# Nanobody variants against a DUF2007 protein

A phenylalanine projects from a helix of the target, a DUF2007 domain-containing protein from Saprospiraceae. The site around it takes in leucines and lysines on that helix, a hydrophobic stretch of another helix, and an acidic tail.

Target sequence: MEGWKKIMTIKDNYLAELKRVFLSKNGIDAMLMSKSQESIKFSLNGIDLYVREGQFEIASILLFENEED

Starting nanobody: EVQLVESGGGVVQPGGSLRLSCAASGFTVSTFAMYWYRQAAGIERELIASITSRGRIAYVDSVKGRFTISRDNSENTMYLQMNSLRAEDTGLYYCAAKNPGGRRSPLGGLPDYWGQGTLVTVSS

Co-folded model of the target and the binder:
């Protein structure tokens, strides 16, 4: 997808939406895509989380750098 | 208790520079992950720069190369040096901090502490 970069794949539909909302609250454009082109609600192969390319590095810090605790 | 106080905002011309300060009390700046957000009128608050407790720094691409985040332990203060300012940089700038021993969330978490903001206006 042009201008979007995949940041992670998430198995749980509910957790995927929670992460999308969390990023949105931080001003980061995020989007969910099913791997199998099925509805997000029924994806068996996981859900890809995309962010705008220009926000990828800072989104990575929000999602992963908390592991430094 | 924990407080964050921003300062250094003002009115500048495009191409100008400002240095924002975030003075901290109640904790040591090098022990918390710290953040700069900005908010333009009618828009949600945007995370623009971050520095982890270990010193790892990230920026959104729209400010990378123009803005520099740093910390000074002797002053217990975080800074945002803003160069080559543009009209689109106008907004209210907030510093924020996240307690390293705080509640973990599978999502990460919003910062625990926030300042009241300092206004930056880039106008020609």
């Amino acid at each position: 997808m042009e201008g979007w970069k995949k940041i992670m794949t998430i198995k749980d539909n509910y957790l995927a939406e929670l992460k999308r909302v969390f990023l949105s609250k931080n001003g980061i454009d995020a989007m969910l895509m099913s791997k199998s082109q099925e509805s997000i609600k029924f994806s068996l192969n996981g859900i890809d989380l995309y962010v705008r390319e220009g926000q990828f590095e800072i989104a990575s810090i929000l999602l992963f750098e908390n592991e430094e605790d | 208790e924990v407080q964050l106080v921003e300062s250094g905002g003002g009115v500048v011309q495009p191409g100008g520079s400002l240095r924002l300060s975030c003075a901290a009390s109640g904790f040591t700046v090098s022990t918390f992950a710290m953040y700069w957000y900005r908010q333009a009128a009618g828009i949600e608050r945007e995370l623009i720069a971050s520095i982890t407790s270990r010193g790892r720094i990230a920026y959104v691409d729209s400010v990378k190369g123009r803005f520099t985040i740093s910390r000074d332990n002797s002053e217990n203060t975080m800074y945002l040096q803003m160069n080559s300012l543009r009209a689109e940089d106008t907004g209210l700038y907030y510093c924020a901090a996240k307690n390293p021993g705080g509640r973990r969330s599978p999502l990460g978490g919003l910062p625990d502490y926030w300042g009241q903001g300092t206004l930056v206006t880039v106008s020609s």

Every structure and binding outcome here comes from prediction, and nothing is measured. Each round makes one swap in the binder and compares it with the parent sequence, the best design up to that point. In the starting model, the binder's CDR3 loop lies against that phenylalanine, target F22, while its framework meets target N26, I58 and their neighbors.

## Round 1: R104L

R104L in CDR3 leaves predicted binding essentially unchanged. The arginine forms a salt bridge with target D69, whereas leucine rests against target F22 and L62, and binder R54 takes up a bridge to D69. The new contacts may offset the lost one. The parent sequence keeps R104.

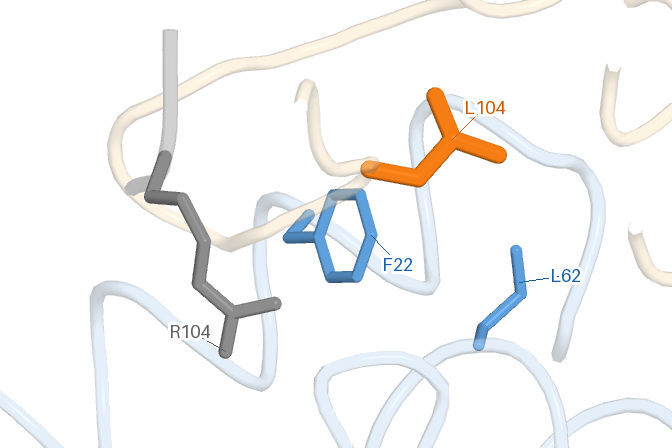
R104L near target F22 and L62, with the old binder laid onto the new pose, the old side chain gray, the new one orange and target residues blue. Throughout, dashed lines are the polar contacts of just the one model drawn; the text counts only contacts that most of the models share.

## Round 2: L107Y

The CDR3 swap L107Y ranks level with the parent sequence and is set aside. Leucine lies against target L18 and K19, tyrosine against L15 and L18, and binder K98 gains a hydrogen bond to target N66. One large side chain seems to serve about as well as the other along this helix.

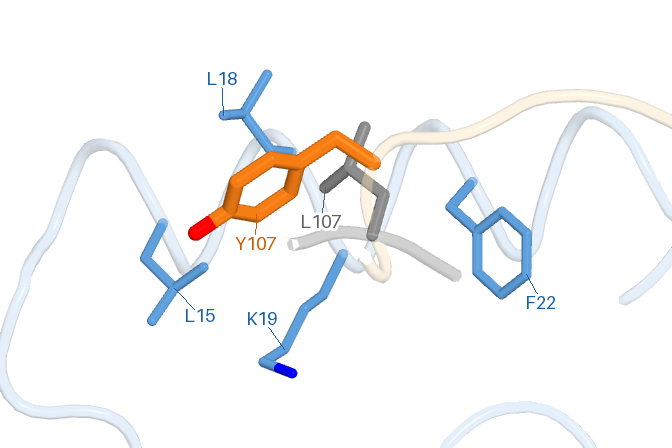
L107Y beside target L15, L18, K19 and F22, with the old binder overlaid on the new pose.

## Round 3: T52N

T52N in CDR2 is computed to be neutral, so threonine stays. Its contact with target E65 gives way to a glancing approach by asparagine to target E68, suggesting that the original contact contributes little.

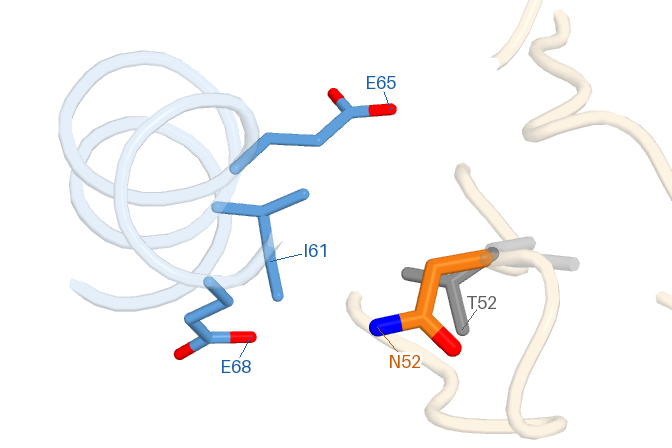
T52N with target I61, E65 and E68.

## Round 4: G109A

G109A in CDR3 brings a large predicted gain and enters the parent sequence. Glycine only grazes target F22. Alanine nestles against target L62 and E65 and forms a hydrogen bond with L62, backbone to backbone. The backbone of binder L107 also gains a bond to target K19, while binder T52 leaves target E65. The methyl group plausibly fills a small space and restricts a flexible loop to a useful shape.

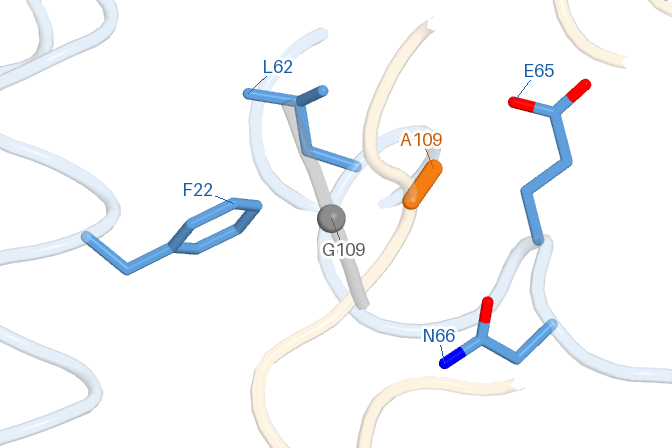
G109A among target F22, L62, E65 and N66.

## Round 5: G108E

With G108E in CDR3, the ranking holds about steady and the parent sequence stands. Glycine's backbone hydrogen bond to target N66 gives way to glutamate lying against target F22. Binder P106 and L107 lose their hold on target K19, while binder R56, A58 and L110 pick up target I61, I58 and K25, respectively. The exchanges appear to balance.

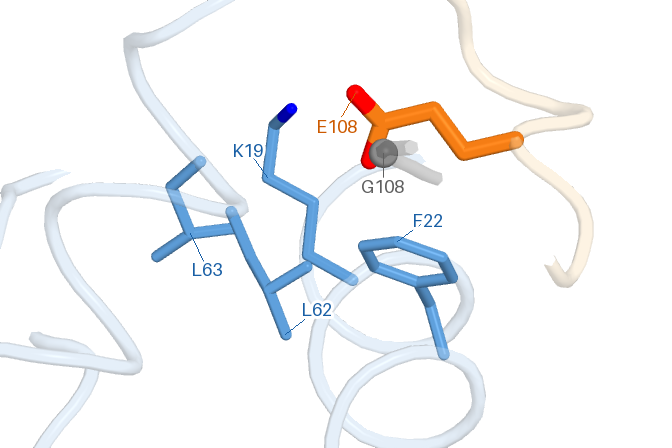
G108E near target K19, F22, L62 and L63, with the old binder overlaid on the new pose.

## Round 6: A109P

A109P in CDR3 ranks lower and is dropped. Alanine's close contacts with target L62 and E65 become marginal, its backbone bond to L62 disappears, and binder L107 lets go of target K19. Proline has no backbone NH to donate and tightly limits backbone angles, either of which could disturb this loop.

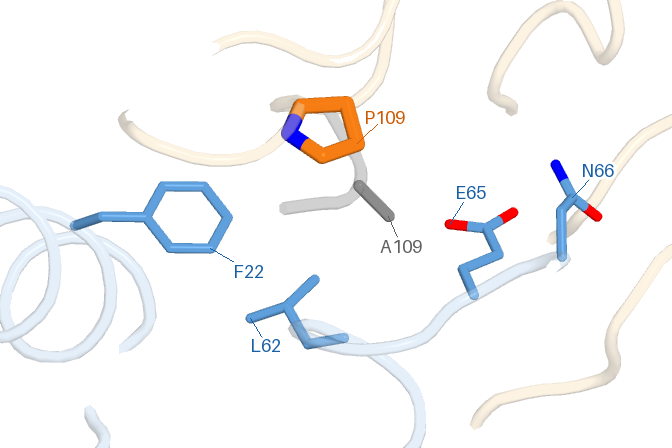
A109P among target F22, L62, E65 and N66.

## Round 7: R54Y

Predicted binding is about the same after R54Y in CDR2, and the swap is not kept. Arginine touches target D69, while tyrosine finds no lasting partner. A positive charge suits the acidic tail, but this contact at its tip appears dispensable.

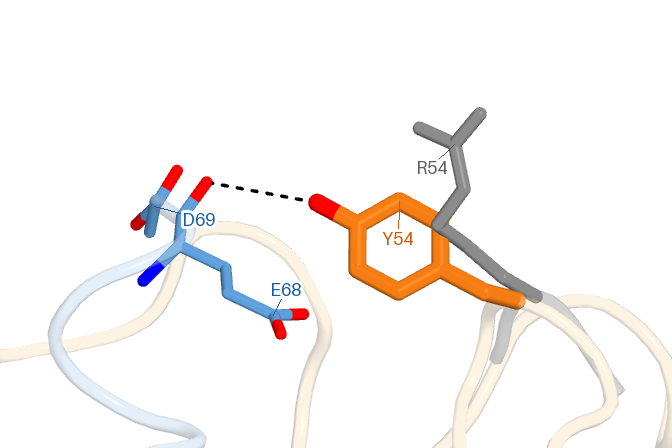
R54Y with target E68 and D69.

## Round 8: L110G

L110G in CDR3 yields neither a predicted gain nor a loss, so leucine remains. Leucine leans on target F22, whereas glycine merely skims F22 and L62, and binder A109 loses its packing against target L62. The contacts do not explain why these losses are tolerated.

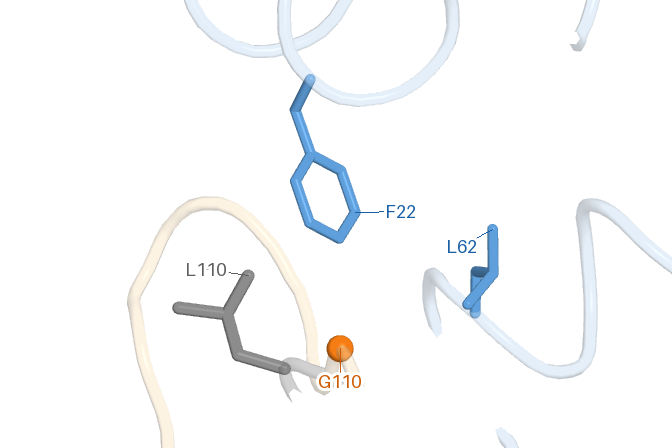
L110G beside target F22 and L62.

## Round 9: G108I

By the model, G108I in CDR3 makes the design less likely to bind, and glycine stays. Isoleucine presses against target K19 and F22 in place of glycine's backbone bond to target N66. Binder A58 gains target I58, but binder P106 and L107 lose target K19. Glutamate sheds those same K19 contacts without penalty, so the cost may lie in isoleucine's branching close to the backbone, which could strain the loop.

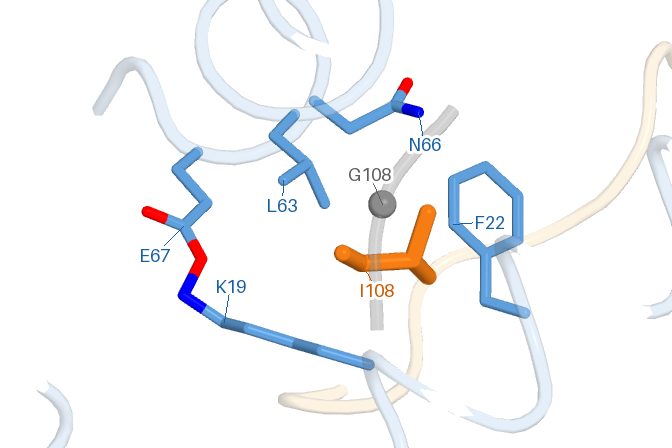
G108I near target K19, F22, L63, N66 and E67, with the old binder overlaid on the new pose.

## Round 10: L107G

L107G in CDR3 improves predicted binding and joins G109A in the parent sequence. Leucine contacts target L18, K19 and F22, with a backbone bond to K19; glycine only brushes this surface. Binder A58 and L110 gain contacts with target I58 and K25, respectively, while binder A109 loses both its bond and its packing with target L62. Glycine may let the loop settle more comfortably, though the contacts alone do not account for the gain.

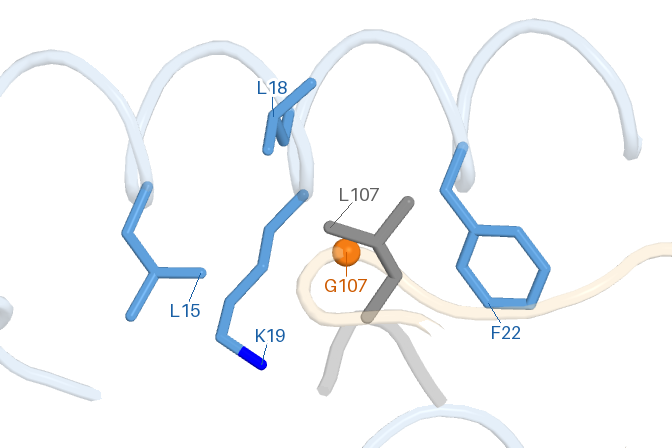
L107G beside target L15, L18, K19 and F22.

## Round 11: A109W

A109W in CDR3 is computed to be strongly unfavorable and is discarded. Alanine now sits just within reach of target F22 and N66. Tryptophan makes fuller contact with F22, but the hydrogen bond from binder Y35 to target E65 and the salt bridge from binder R56 to target E68 both vanish. The large ring probably crowds the space and shifts the binder relative to the acidic tail.

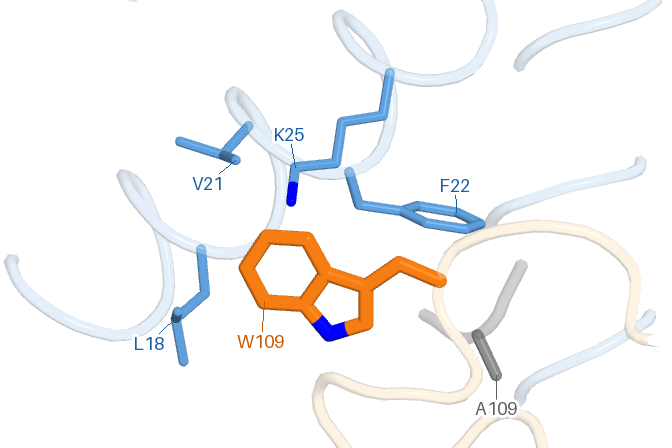
A109W with target L18, V21, F22 and K25.

## Round 12: P106L

The ranking scarcely moves with P106L in CDR3, and proline is retained. Both side chains rest on target L18, so either nonpolar group seems adequate, with no evident need for proline's rigidity.

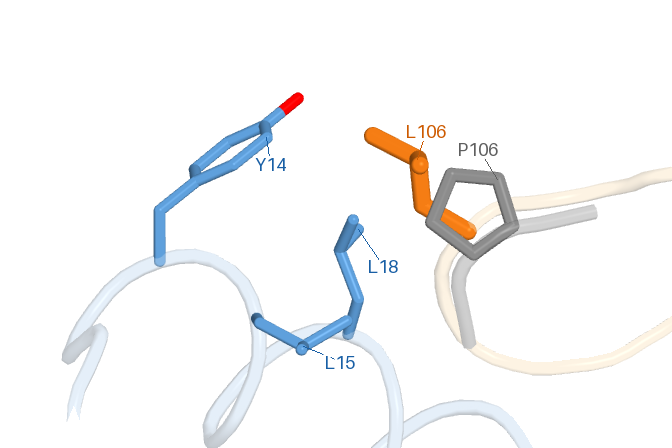
P106L near target Y14, L15 and L18.

## Round 13: A109P

A109P, now in a CDR3 carrying G107, gives a predicted loss and is not adopted. Proline meets target F22 and N66 more closely than alanine does, but binder L110 parts from target K25. This parent sequence already lacks the backbone bond to target L62, so an awkward loop shape fits both proline results better than the loss of that bond does.

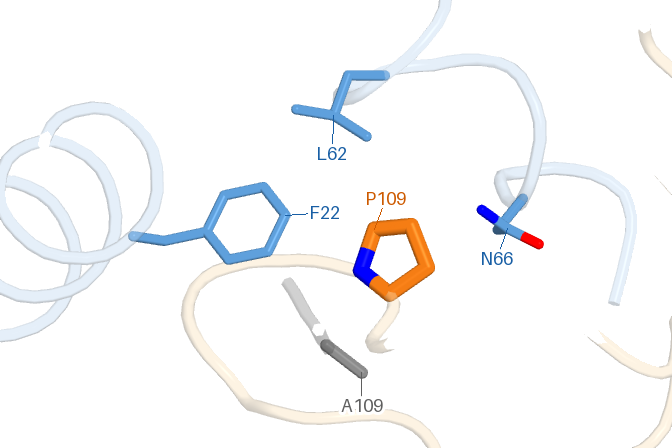
A109P with target F22, L62 and N66.

## Round 14: K98L

K98L in CDR3 is about as likely to bind as the parent sequence, by the model, so lysine stays. Its hydrogen bond to target N66 goes, and leucine makes no consistent contact. Binder Y35 also loses its bond to target E65, while binder S50 gains target I58. The polar bonds may be worth little, or the new packing may compensate.

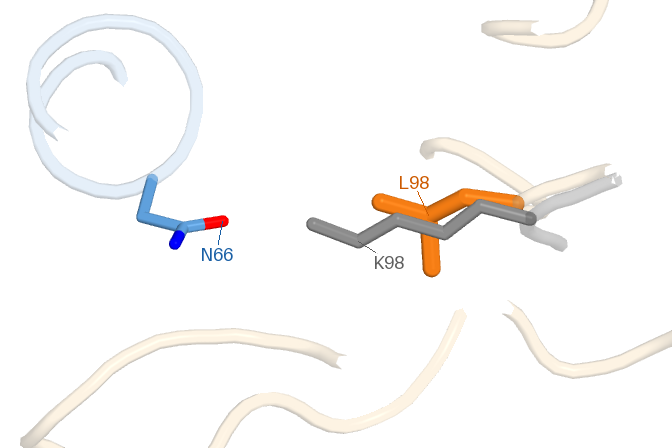
K98L beside target N66.

## Round 15: L110G

Repeated in the CDR3 that carries G107, L110G leaves predicted binding unchanged and is set aside. Leucine's contacts with target F22 and K25 shrink to a faint touch on F22. Binder Y35 moves its hydrogen bond from target E65 to N66, and binder R56 moves its salt bridge from target E68 to E65 while reaching target I61. The tail seems to offer interchangeable polar partners.

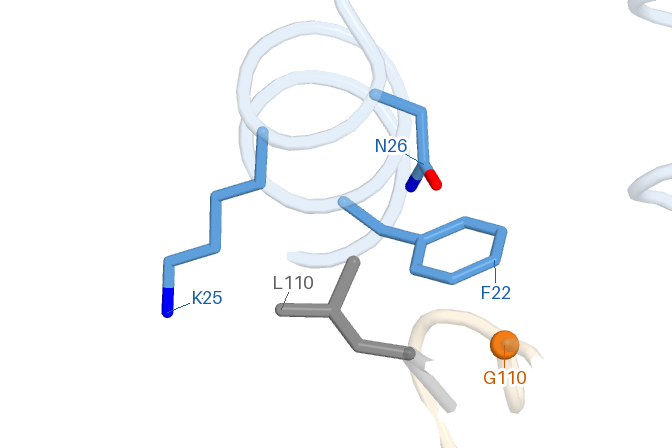
L110G near target F22, K25 and N26.

## Round 16: Y35R

Y35R in CDR1 ranks alongside the parent sequence, which keeps tyrosine. Arginine replaces the hydrogen bond to target E65 with a salt bridge and lies against target L62, while binder A58 loses target E57. The cost of stripping water from the charges may cancel the benefit of pairing them.

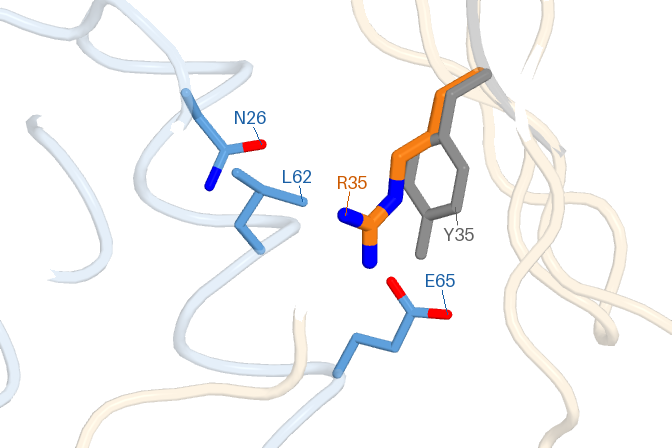
Y35R with target N26, L62 and E65.

## Round 17: A33N

A33N in CDR1 ranks higher and is carried into the parent sequence. Alanine only grazes target E65, and asparagine is similarly peripheral to E65 and N66. Binder R104 gains contact with target N66 as binder R56 loses its salt bridge to target E68. An amide may suit these polar surroundings better than a methyl group, but no direct bond explains the result.

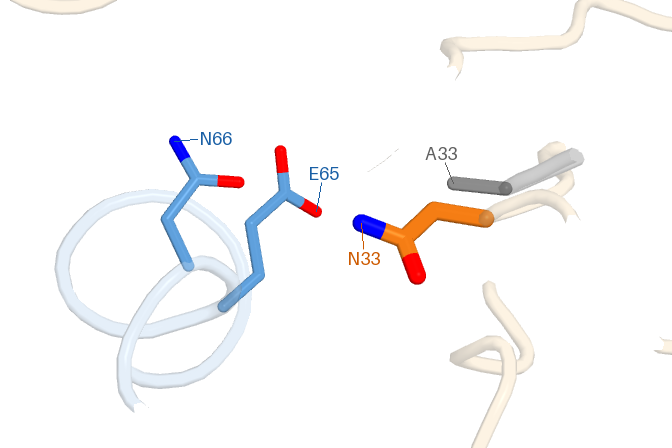
A33N beside target E65 and N66.

## Round 18: S50T

S50T in CDR2 has no clear effect on predicted binding, and serine remains. Serine skirts target I58 and I61, while threonine, with its extra methyl group, settles against I58. Elsewhere, binder T52, K98 and R104 lose their respective contacts with target I61, E65 and N66, which may cancel any benefit.

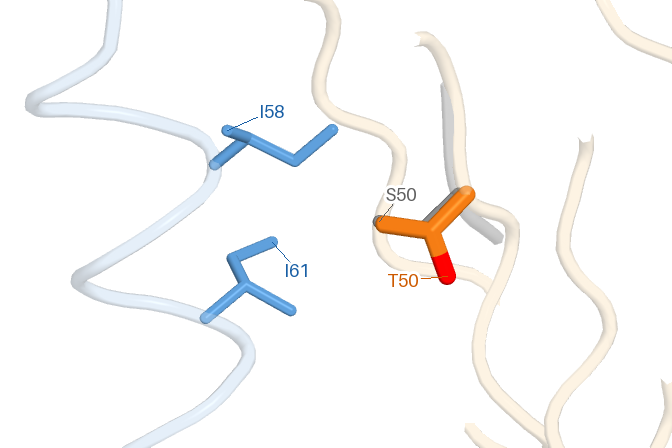
S50T near target I58 and I61.

## What the predictions favor

The best design overall carries G109A, L107G and A33N. It ranks far higher than the starting nanobody, and its interface is predicted with confidence.

Final sequence: EVQLVESGGGVVQPGGSLRLSCAASGFTVSTFNMYWYRQAAGIERELIASITSRGRIAYVDSVKGRFTISRDNSENTMYLQMNSLRAEDTGLYYCAAKNPGGRRSPGGALPDYWGQGTLVTVSS

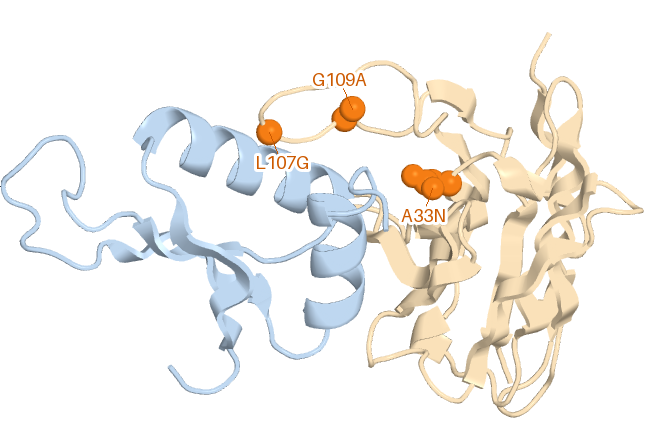
The whole final complex, with the target pale blue, the binder pale orange and the side chains changed by A33N, L107G and G109A as orange spheres.

Much of the modelled interface rests on the framework and CDR2. Nonpolar binder residues L47, A58 and V60 cover the target's I58, I61 and L62 patch. Binder Y37 hydrogen-bonds to target N26, binder K64 pairs with target E57, and the backbones of binder R45, L47 and D61 bond to target G27, N26 and G54, respectively. These positions are never varied, so their importance is inferred from structure alone.

Beside target F22, the predictions favor a compact CDR3: alanine at binder position 109, glycine at 107, and glycine at 108, where glutamate is also tolerated. Binder L110 covers target F22 and K25, yet glycine does about as well there.

Toward the acidic tail, the predictions prefer asparagine to alanine at binder position 33. Binder Y35, R54, K98 and R104 supply polar or positive partners for that region, though each can be replaced singly with little computed effect.

The swaps to avoid are proline or tryptophan at binder position 109 and isoleucine at 108. Closer contact with target F22 does not by itself improve predicted binding, which seems to depend more on small residues that let the loop fit.